The starting design was an antibody Fv modelled against a carrier domain-containing protein from Bacteroidota.

Target sequence: MSALANIQGRIREIVIDVLQADGELVELTNETPFFGTEDHPGVIQDSLAILEIASRLAEEFGLMPSDLGEEAFQNLDTLSEQVARKVQENALAVV

Starting design: VH: QVQLQQSGGGLVQPGGSMKIFCAASGFLFEDYYLDWVRQSPEKGLEWVAEINIKKYYYETYYAESVKGRFTITRDDSKSRMSLQMNSLRAEDTGIYYCSGEKDDDEYWGQGTTVTVSS VL: DIQLTQTPLSLPVSLGDQASISCRSSQSLLFQDGVTLLHWYLQKPGQSPKLLIYKASNRASGVPDRFSGSGSGTDFTLKISSVEAEDLGVYFCSQNVKSETFGGGTKLEIK

Structure prediction before any mutation:
């Protein structure tokens, strides 16, 4: 299991937990868009959900919330890649 | 005794399809992350696909070279994993190994040969 | 993709010799919590690969203590203190920081 795949699994759990907090079931694939358009809403329709997800990810992976810009929040794959990149950057800075 | 026993394989023409299998015994299959890795003289060892456990929603991951053509699946009730390979190309030729990982333990099947040739 | 380059491609030895195999990564394999995601496998003739060393320096279960792994960042070494006949085969390094990739292999063979 790659480090990226492990991080993706943890991120998926966090995203689903936040989005299902009001009891609504969410289907999330790796490429499901977080943001949508007026005609095709994404799975994240609330900026408060983004802030909560970013806060939980920052706590889980030892990041600052500012480490994850809105560009990271396109889908699970892009978010996972950005989290993994920052985790590795932090590991290298300690050395 | 932990064992991963592979089956399927053989000769197939370019553009054809094939399904290969990996069956487990001697361990709790549902707890293991499962992979396919192939080996050829030209590219050596090459990771192909991975499937996660039920806890992580059986998420699948594919090498870019096989994405869209190959499908990994698992059936925990039968302790069996499979790889469906479509639109096969000559470069897919090789020995295909299944592997399973839990914690620091890792097990490999014996390999099955897939030959894509006219 | 992370490239792994092994040297030498072939390593002829006499039984009892020390052997040393190098693996170089195109980027750092250091990851979260100080863990280095570099692993070593041995493939004996006619067999599938078997995990030998994980996370740069940890011996897998059943691996004799004549095998040791070292290195950090991008440069890694597998050492065999006294080669035995059962050690002959092809050694591969691998990484799983990203999608798993393998080195090209080093064949350990009798002179």
């Amino acid at each position: 299991m790659s480090a990226l795949a492990n991080i993706q699994g943890r991120i998926r759990e966090i995203v689903i937990d936040v989005l299902q907090a009001d009891g609504e079931l969410v289907e999330l694939t790796n490429e499901t868009p977080f943001f949508g358009t007026e005609d095709h809403p994404g799975v994240i329709q609330d900026s408060l959900a983004i802030l909560e997800i970013a806060s939980r990810l920052a706590e889980e992976f030892g990041l600052m919330p500012s480490d994850l810009g809105e560009e990271a929040f396109q889908n699970l794959d892009t978010l996972s890649e950005q989290v993994a990149r920052k985790v590795q950057e932090n590991a290298l800075a300690v050395v | 005794q932990v064992q991963l026993q592979q089956s399927g394989g053989g000769l197939v023409q370019p553009g054809g399809s094939m399904k290969i299998f990996c069956a487990a015994s001697g361990f709790l299959f549902e707890d293991y992350y499962l992979d396919w890795v192939r080996q050829s003289p030209e590219k050596g060892l090459e990771w192909v696909a991975e499937i996660n456990i039920k806890k992580y929603y059986y998420e699948t991951y594919y090498a870019e070279s096989v994405k869209g053509r190959f499908t990994i699946t698992r059936d925990d009730s039968k302790s069996r994993m499979s790889l469906q390979m479509n639109s096969l190309r000559a470069e897919d030729t090789g020995i295909y190994y299944c592997s399973g990982e839990k914690d620091d333990d890792e097990y490999w099947g014996q390999g099955t040969t897939v030959t894509v040739s006219s | 993709d992370i490239q792994l380059t092994q040297t030498p491609l072939s390593l002829p030895v006499s039984l009892g010799d020390q052997a040393s195999i190098s693996c170089r990564s195109s980027q750092s394999l250091l990851f979260q919590d100080g863990v280095t995601l570099l692993h070593w496998y041995l493939q004996k003739p006619g067999q599938s690969p078997k995990l030998l060393i994980y996370k740069a320096s940890n011996r897998a279960s059943g691996v004799p203590d004549r095998f040791s792994g070292s290195g950090s960042g991008t440069d890694f070494t597998l050492k065999i203190s006294s080669v035995e006949a059962e050690d002959l085969g092809v050694y591969f390094c691998s990484q799983n920081v990203k999608s798993e990739t393998f080195g090209g292999g080093t064949k350990l063979e009798i002179k």

Antibody residues carry HC (heavy chain) or LC (light chain) and are numbered sequentially along each chain; residues without a prefix belong to the target. All structures and effects on binding described here came from calculation, not experiment.

The Fv straddled the target's N-terminal end. HC Y33, HC E50, HC E101 and LC N96 gathered around M1. CDR-H2 lay along the first helix, with HC Y56 against G9 and E13, HC Y57 against R12 and I16, and HC E59 in a salt bridge with R12. CDR-L1 reached the C-terminal helix, where LC F31 bridged A3 and I7 to A84, V87 and Q88. This design was the first reference, the best so far, on which new replacements were made and judged.

## Design 1

HC E50R was predicted to weaken binding greatly. The glutamate in CDR-H2 had rested against M1, but with arginine the complex could not be modelled reliably. A longer, positive side chain may fit poorly beside the target's amino terminus.

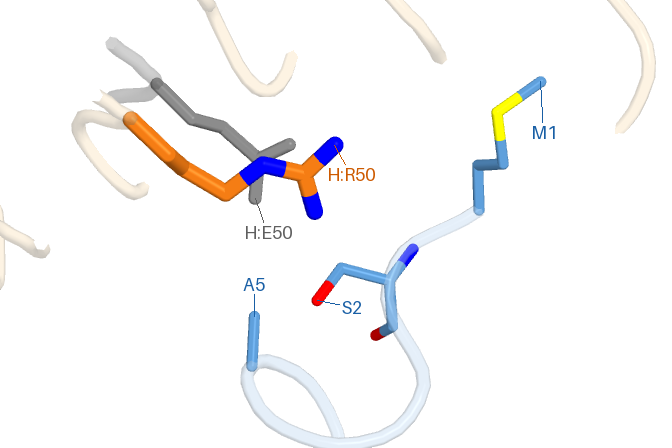
HC E50R is shown near M1, S2 and A5, with the old side chain gray, the new one orange and target residues blue. These views use one predicted model apiece and draw its polar contacts as dashes; the text goes by what most predictions agree on, which may be fewer bonds.

## Design 2

HC Y33E + HC Y56D + HC E59G + LC N96L was strongly favored by the calculation and became the reference. HC E33 still touched M1, while HC D56 kept G9 but sat near the like-charged E13. HC G59 gave up the R12 salt bridge. In CDR-L3, LC L96 lost a hydrogen bond to M1 but kept its backbone bond to A3.

Nearby, HC Y57 gained a hydrogen bond to D17 and HC Y61 reached Q8. Better seating along the helix may have outweighed the losses, though this design alone could not credit any one replacement.

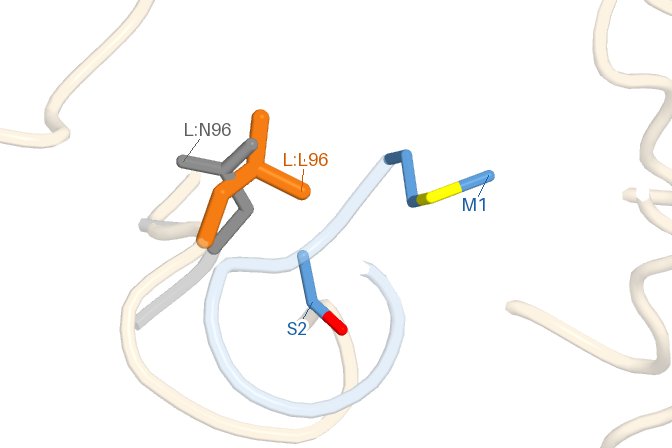
LC N96L is shown with M1 and S2.

## Design 3

With HC E50I + HC N52G + HC D56G + LC L30Y, predicted binding fell sharply, and no dependable pose emerged. The original residues had touched M1 (HC E50 and HC N52), G9 (HC D56), and L92 and V95 (LC L30). The new glycines may have loosened CDR-H2, but the cause could not be isolated.

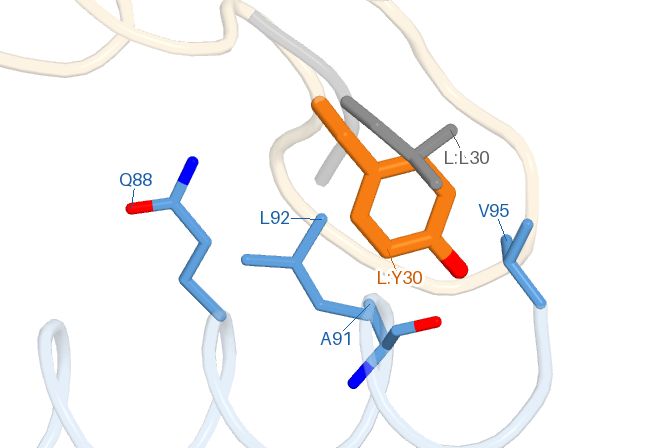
LC L30Y is laid onto the earlier design's pose beside Q88, A91, L92 and V95.

## Design 4

LC V97I left predicted binding essentially unchanged and was not kept. Valine had only grazed A3, L4 and Q88; isoleucine leaned on Q88 and made a backbone hydrogen bond with L4. Elsewhere, HC D56 gained a salt bridge with R12 while HC Y57 lost its bond to D17, so gains and losses may have cancelled.

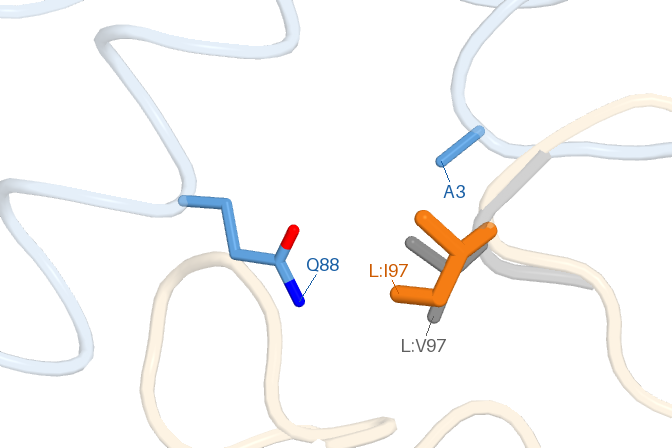
LC V97I is shown with A3 and Q88.

## Design 5

LC S28Y + LC L30Y + LC F31W + LC K98S was disfavored by the calculation. LC Y28 added contact with L92 and LC W31 with A84, but LC Y30 lost the backbone hydrogen bond to Q88. LC S98, like the lysine, stayed peripheral. The larger rings may have crowded CDR-L1 against the C-terminal helix.

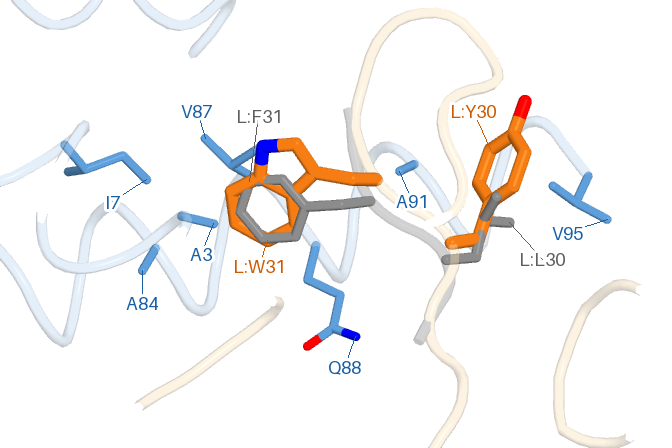
LC F31W and LC L30Y are shown with A3, I7, A84, V87, Q88, A91 and V95.

## Design 6

LC Q32E was predicted to strengthen binding, and this design became the reference. Glutamate retained glutamine's contact with V87 and added a salt bridge to R10. Because the side chains are nearly identical in shape, the new charge pair was the likely source of the gain.

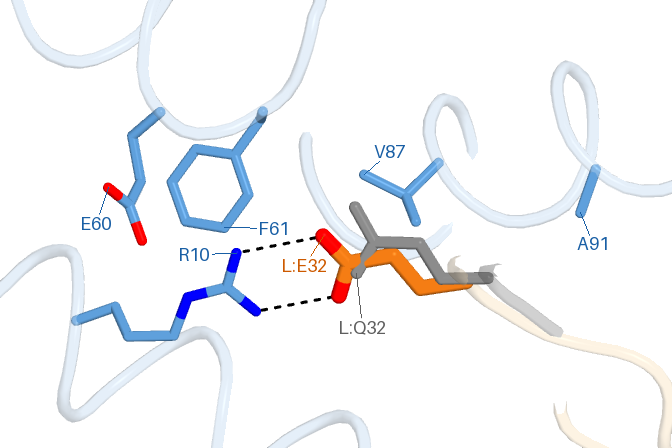
LC Q32E is shown with R10, E60, F61, V87 and A91.

## Design 7

HC E33F + HC D56S + LC F31T + LC K98A made no appreciable difference to predicted binding, so the reference stayed. HC F33 reached A5 as well as M1, and HC S56 traded repulsion from E13 for hydrogen bonds to E13 and the R12 backbone. LC T31, however, lost nearly all of phenylalanine's contacts, while LC A98 remained marginal. Heavy-chain gains plausibly masked a light-chain loss.

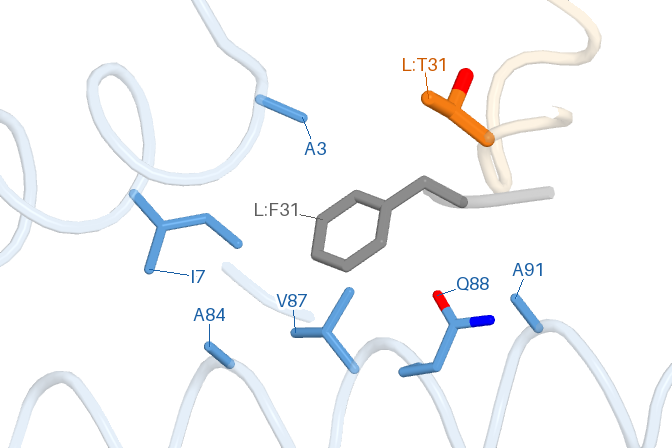
LC F31T is shown with A3, I7, A84, V87, Q88 and A91.

## Design 8

HC K55S + HC D56Q + LC E32I + LC V97T reduced predicted binding steeply, leaving the Fv without a trustworthy placement. In the reference, HC K55 had paired with E13 and LC E32 with R10. Neither serine nor isoleucine can form a salt bridge, which offered a likely explanation, although the other replacements could have contributed.

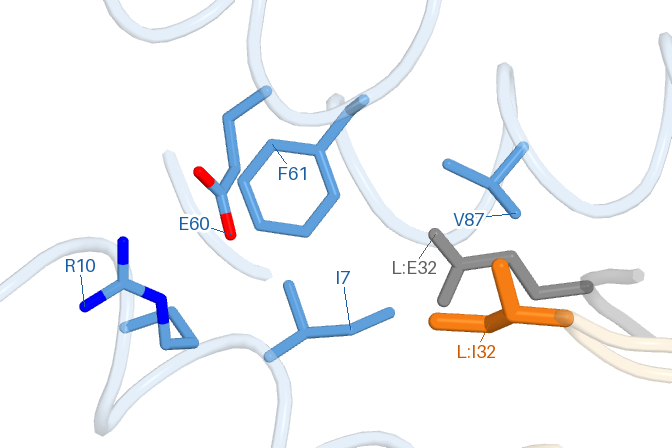
LC E32I is shown with I7, R10, E60, F61 and V87.

## Design 9

HC G59E, a return to the starting residue, was predicted to weaken binding. Where glycine had scarcely met R12, glutamate restored the salt bridge and hydrogen-bonded to N30. Yet HC Y57 lost its contacts with E13 and D17, and HC T60 lost its backbone bond to N30. Glycine apparently let its neighbors settle better, suggesting that it had contributed to design 2.

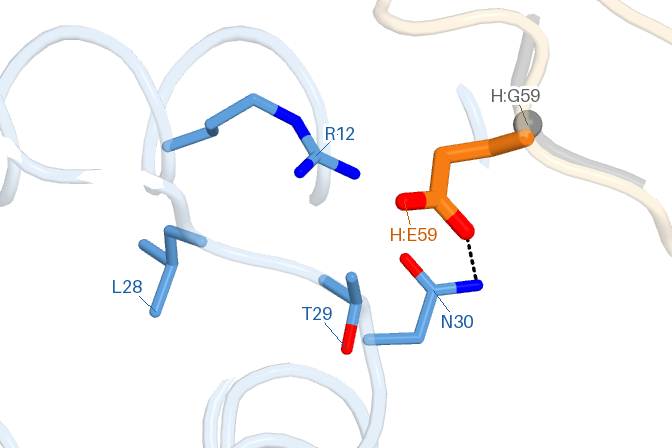
HC G59E is shown with R12, L28, T29 and N30, the old binder laid onto the new pose.

## Design 10

HC N52T + HC Y57N + LC S28K + LC E32G was heavily disfavored, and its binding mode remained uncertain. The replacements removed both the HC Y57 ring, which had spanned R12, E13 and I16, and the charge that paired with R10. These losses probably mattered more than those at HC N52, which had only brushed M1, or LC S28, which had bonded through its backbone.

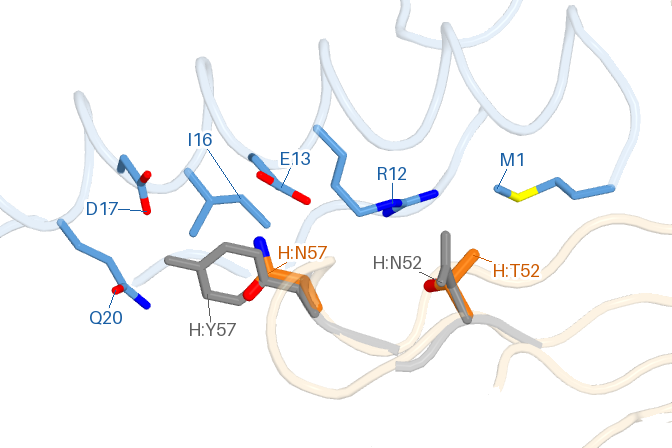
HC Y57N and HC N52T are laid onto the earlier design's pose with M1, R12, E13, I16, D17 and Q20.

## Design 11

For HC G59F + LC S28G + LC F31W + LC E100Q, predicted binding was greatly reduced. HC F59 pressed against R12, LC G28 and LC W31 preserved the old contacts, and LC Q100 stayed clear of the target. Meanwhile, HC K55 lost its salt bridge and HC Y57 let go of I16 and D17. As in design 9, a side chain at HC 59 may have displaced CDR-H2, though it was not isolated here.

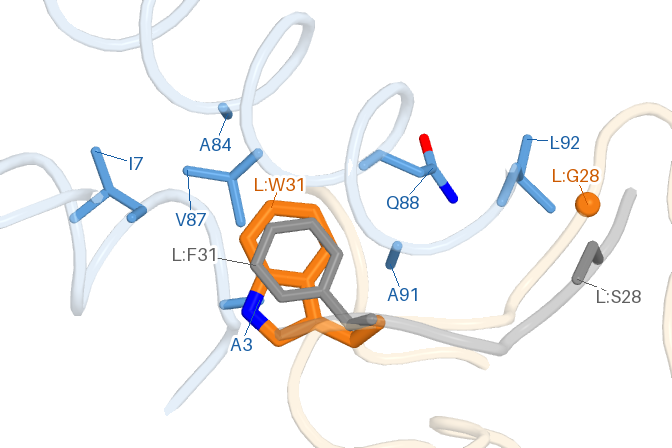
LC F31W and LC S28G are shown with A3, I7, A84, V87, Q88, A91 and L92.

## Design 12

HC Y57K was predicted to weaken binding. Lysine still lay against R12 and I16 but lost tyrosine's contact with E13 and hydrogen bond to D17. It formed no salt bridge with either acid, suggesting that a broad ring with a hydroxyl suited this surface better than a flexible positive chain.

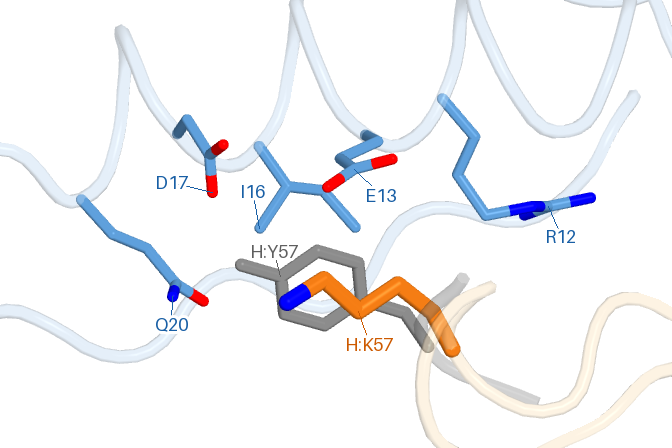
HC Y57K is shown with R12, E13, I16, D17 and Q20.

## Design 13

The calculation disfavored LC K98L. Lysine had only skimmed S2, and leucine did little more with S2 and L4. The distant bond between HC Y57 and D17 disappeared, but it had also done so without penalty in design 4, so the contacts did not clearly explain the result.

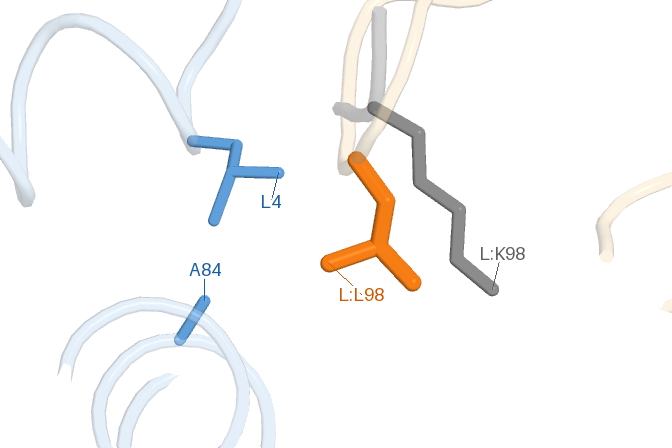
LC K98L is shown with L4 and A84.

## Design 14

LC E32D reduced predicted binding. Aspartate kept the V87 contact but lost the R10 salt bridge, and HC Y57 again lost its bond to D17. With the same charge but one methylene fewer, aspartate was probably too short to reach R10.

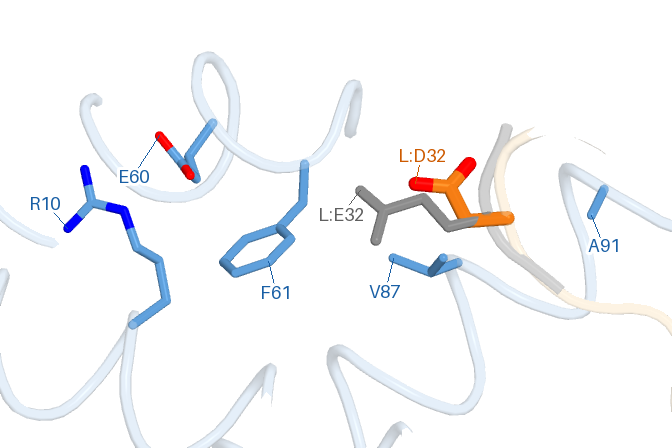
LC E32D is shown with R10, E60, F61, V87 and A91.

## Design 15

HC E50L + HC D56Y improved predicted binding and became the reference. Leucine added contact with A5 to that with M1. The restored tyrosine removed the repulsion from E13, covered G9, R10 and E13, and made a backbone hydrogen bond to R12, while LC L30 lost touch with V95. Both replacements looked chemically suitable, but neither was tested alone.

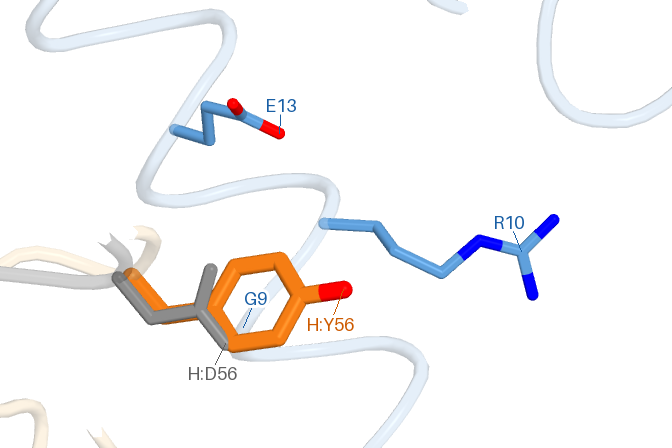
HC D56Y is shown with G9, R10 and E13.

## The resulting design

Design 15 was the best overall, with a confidently modelled interface and far better predicted binding than the start. It carried HC Y33E + HC E50L + HC E59G + LC Q32E + LC N96L.

Final design: VH: QVQLQQSGGGLVQPGGSMKIFCAASGFLFEDYELDWVRQSPEKGLEWVALINIKKYYYGTYYAESVKGRFTITRDDSKSRMSLQMNSLRAEDTGIYYCSGEKDDDEYWGQGTTVTVSS VL: DIQLTQTPLSLPVSLGDQASISCRSSQSLLFEDGVTLLHWYLQKPGQSPKLLIYKASNRASGVPDRFSGSGSGTDFTLKISSVEAEDLGVYFCSQLVKSETFGGGTKLEIK

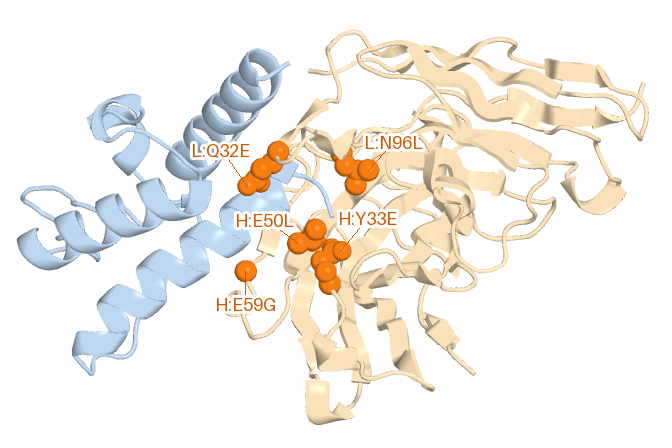
The whole final complex is shown with the target pale blue, the binder pale orange and side chains that differ from the start as orange spheres.

Along the first helix, the predictions favor glutamate at LC 32 to reach R10, tyrosine at HC 57 across R12 to D17, and glycine at HC 59 to leave room for its neighbors. With support only from combined replacements, they also favor HC K55 opposite E13, HC Y56 beside it, leucines at HC 50 and LC 96 around M1, and LC F31 between the helices, alongside CDR-L1 backbone bonds to Q88.

They disfavor arginine at HC 50, lysine at HC 57, a shorter acid at LC 32, leucine at LC 98 and, less certainly, several bulky rings together in CDR-L1. A new salt bridge is favored where it preserves the surrounding fit, as at R10, but not where neighboring contacts are lost, as with HC E59 at R12.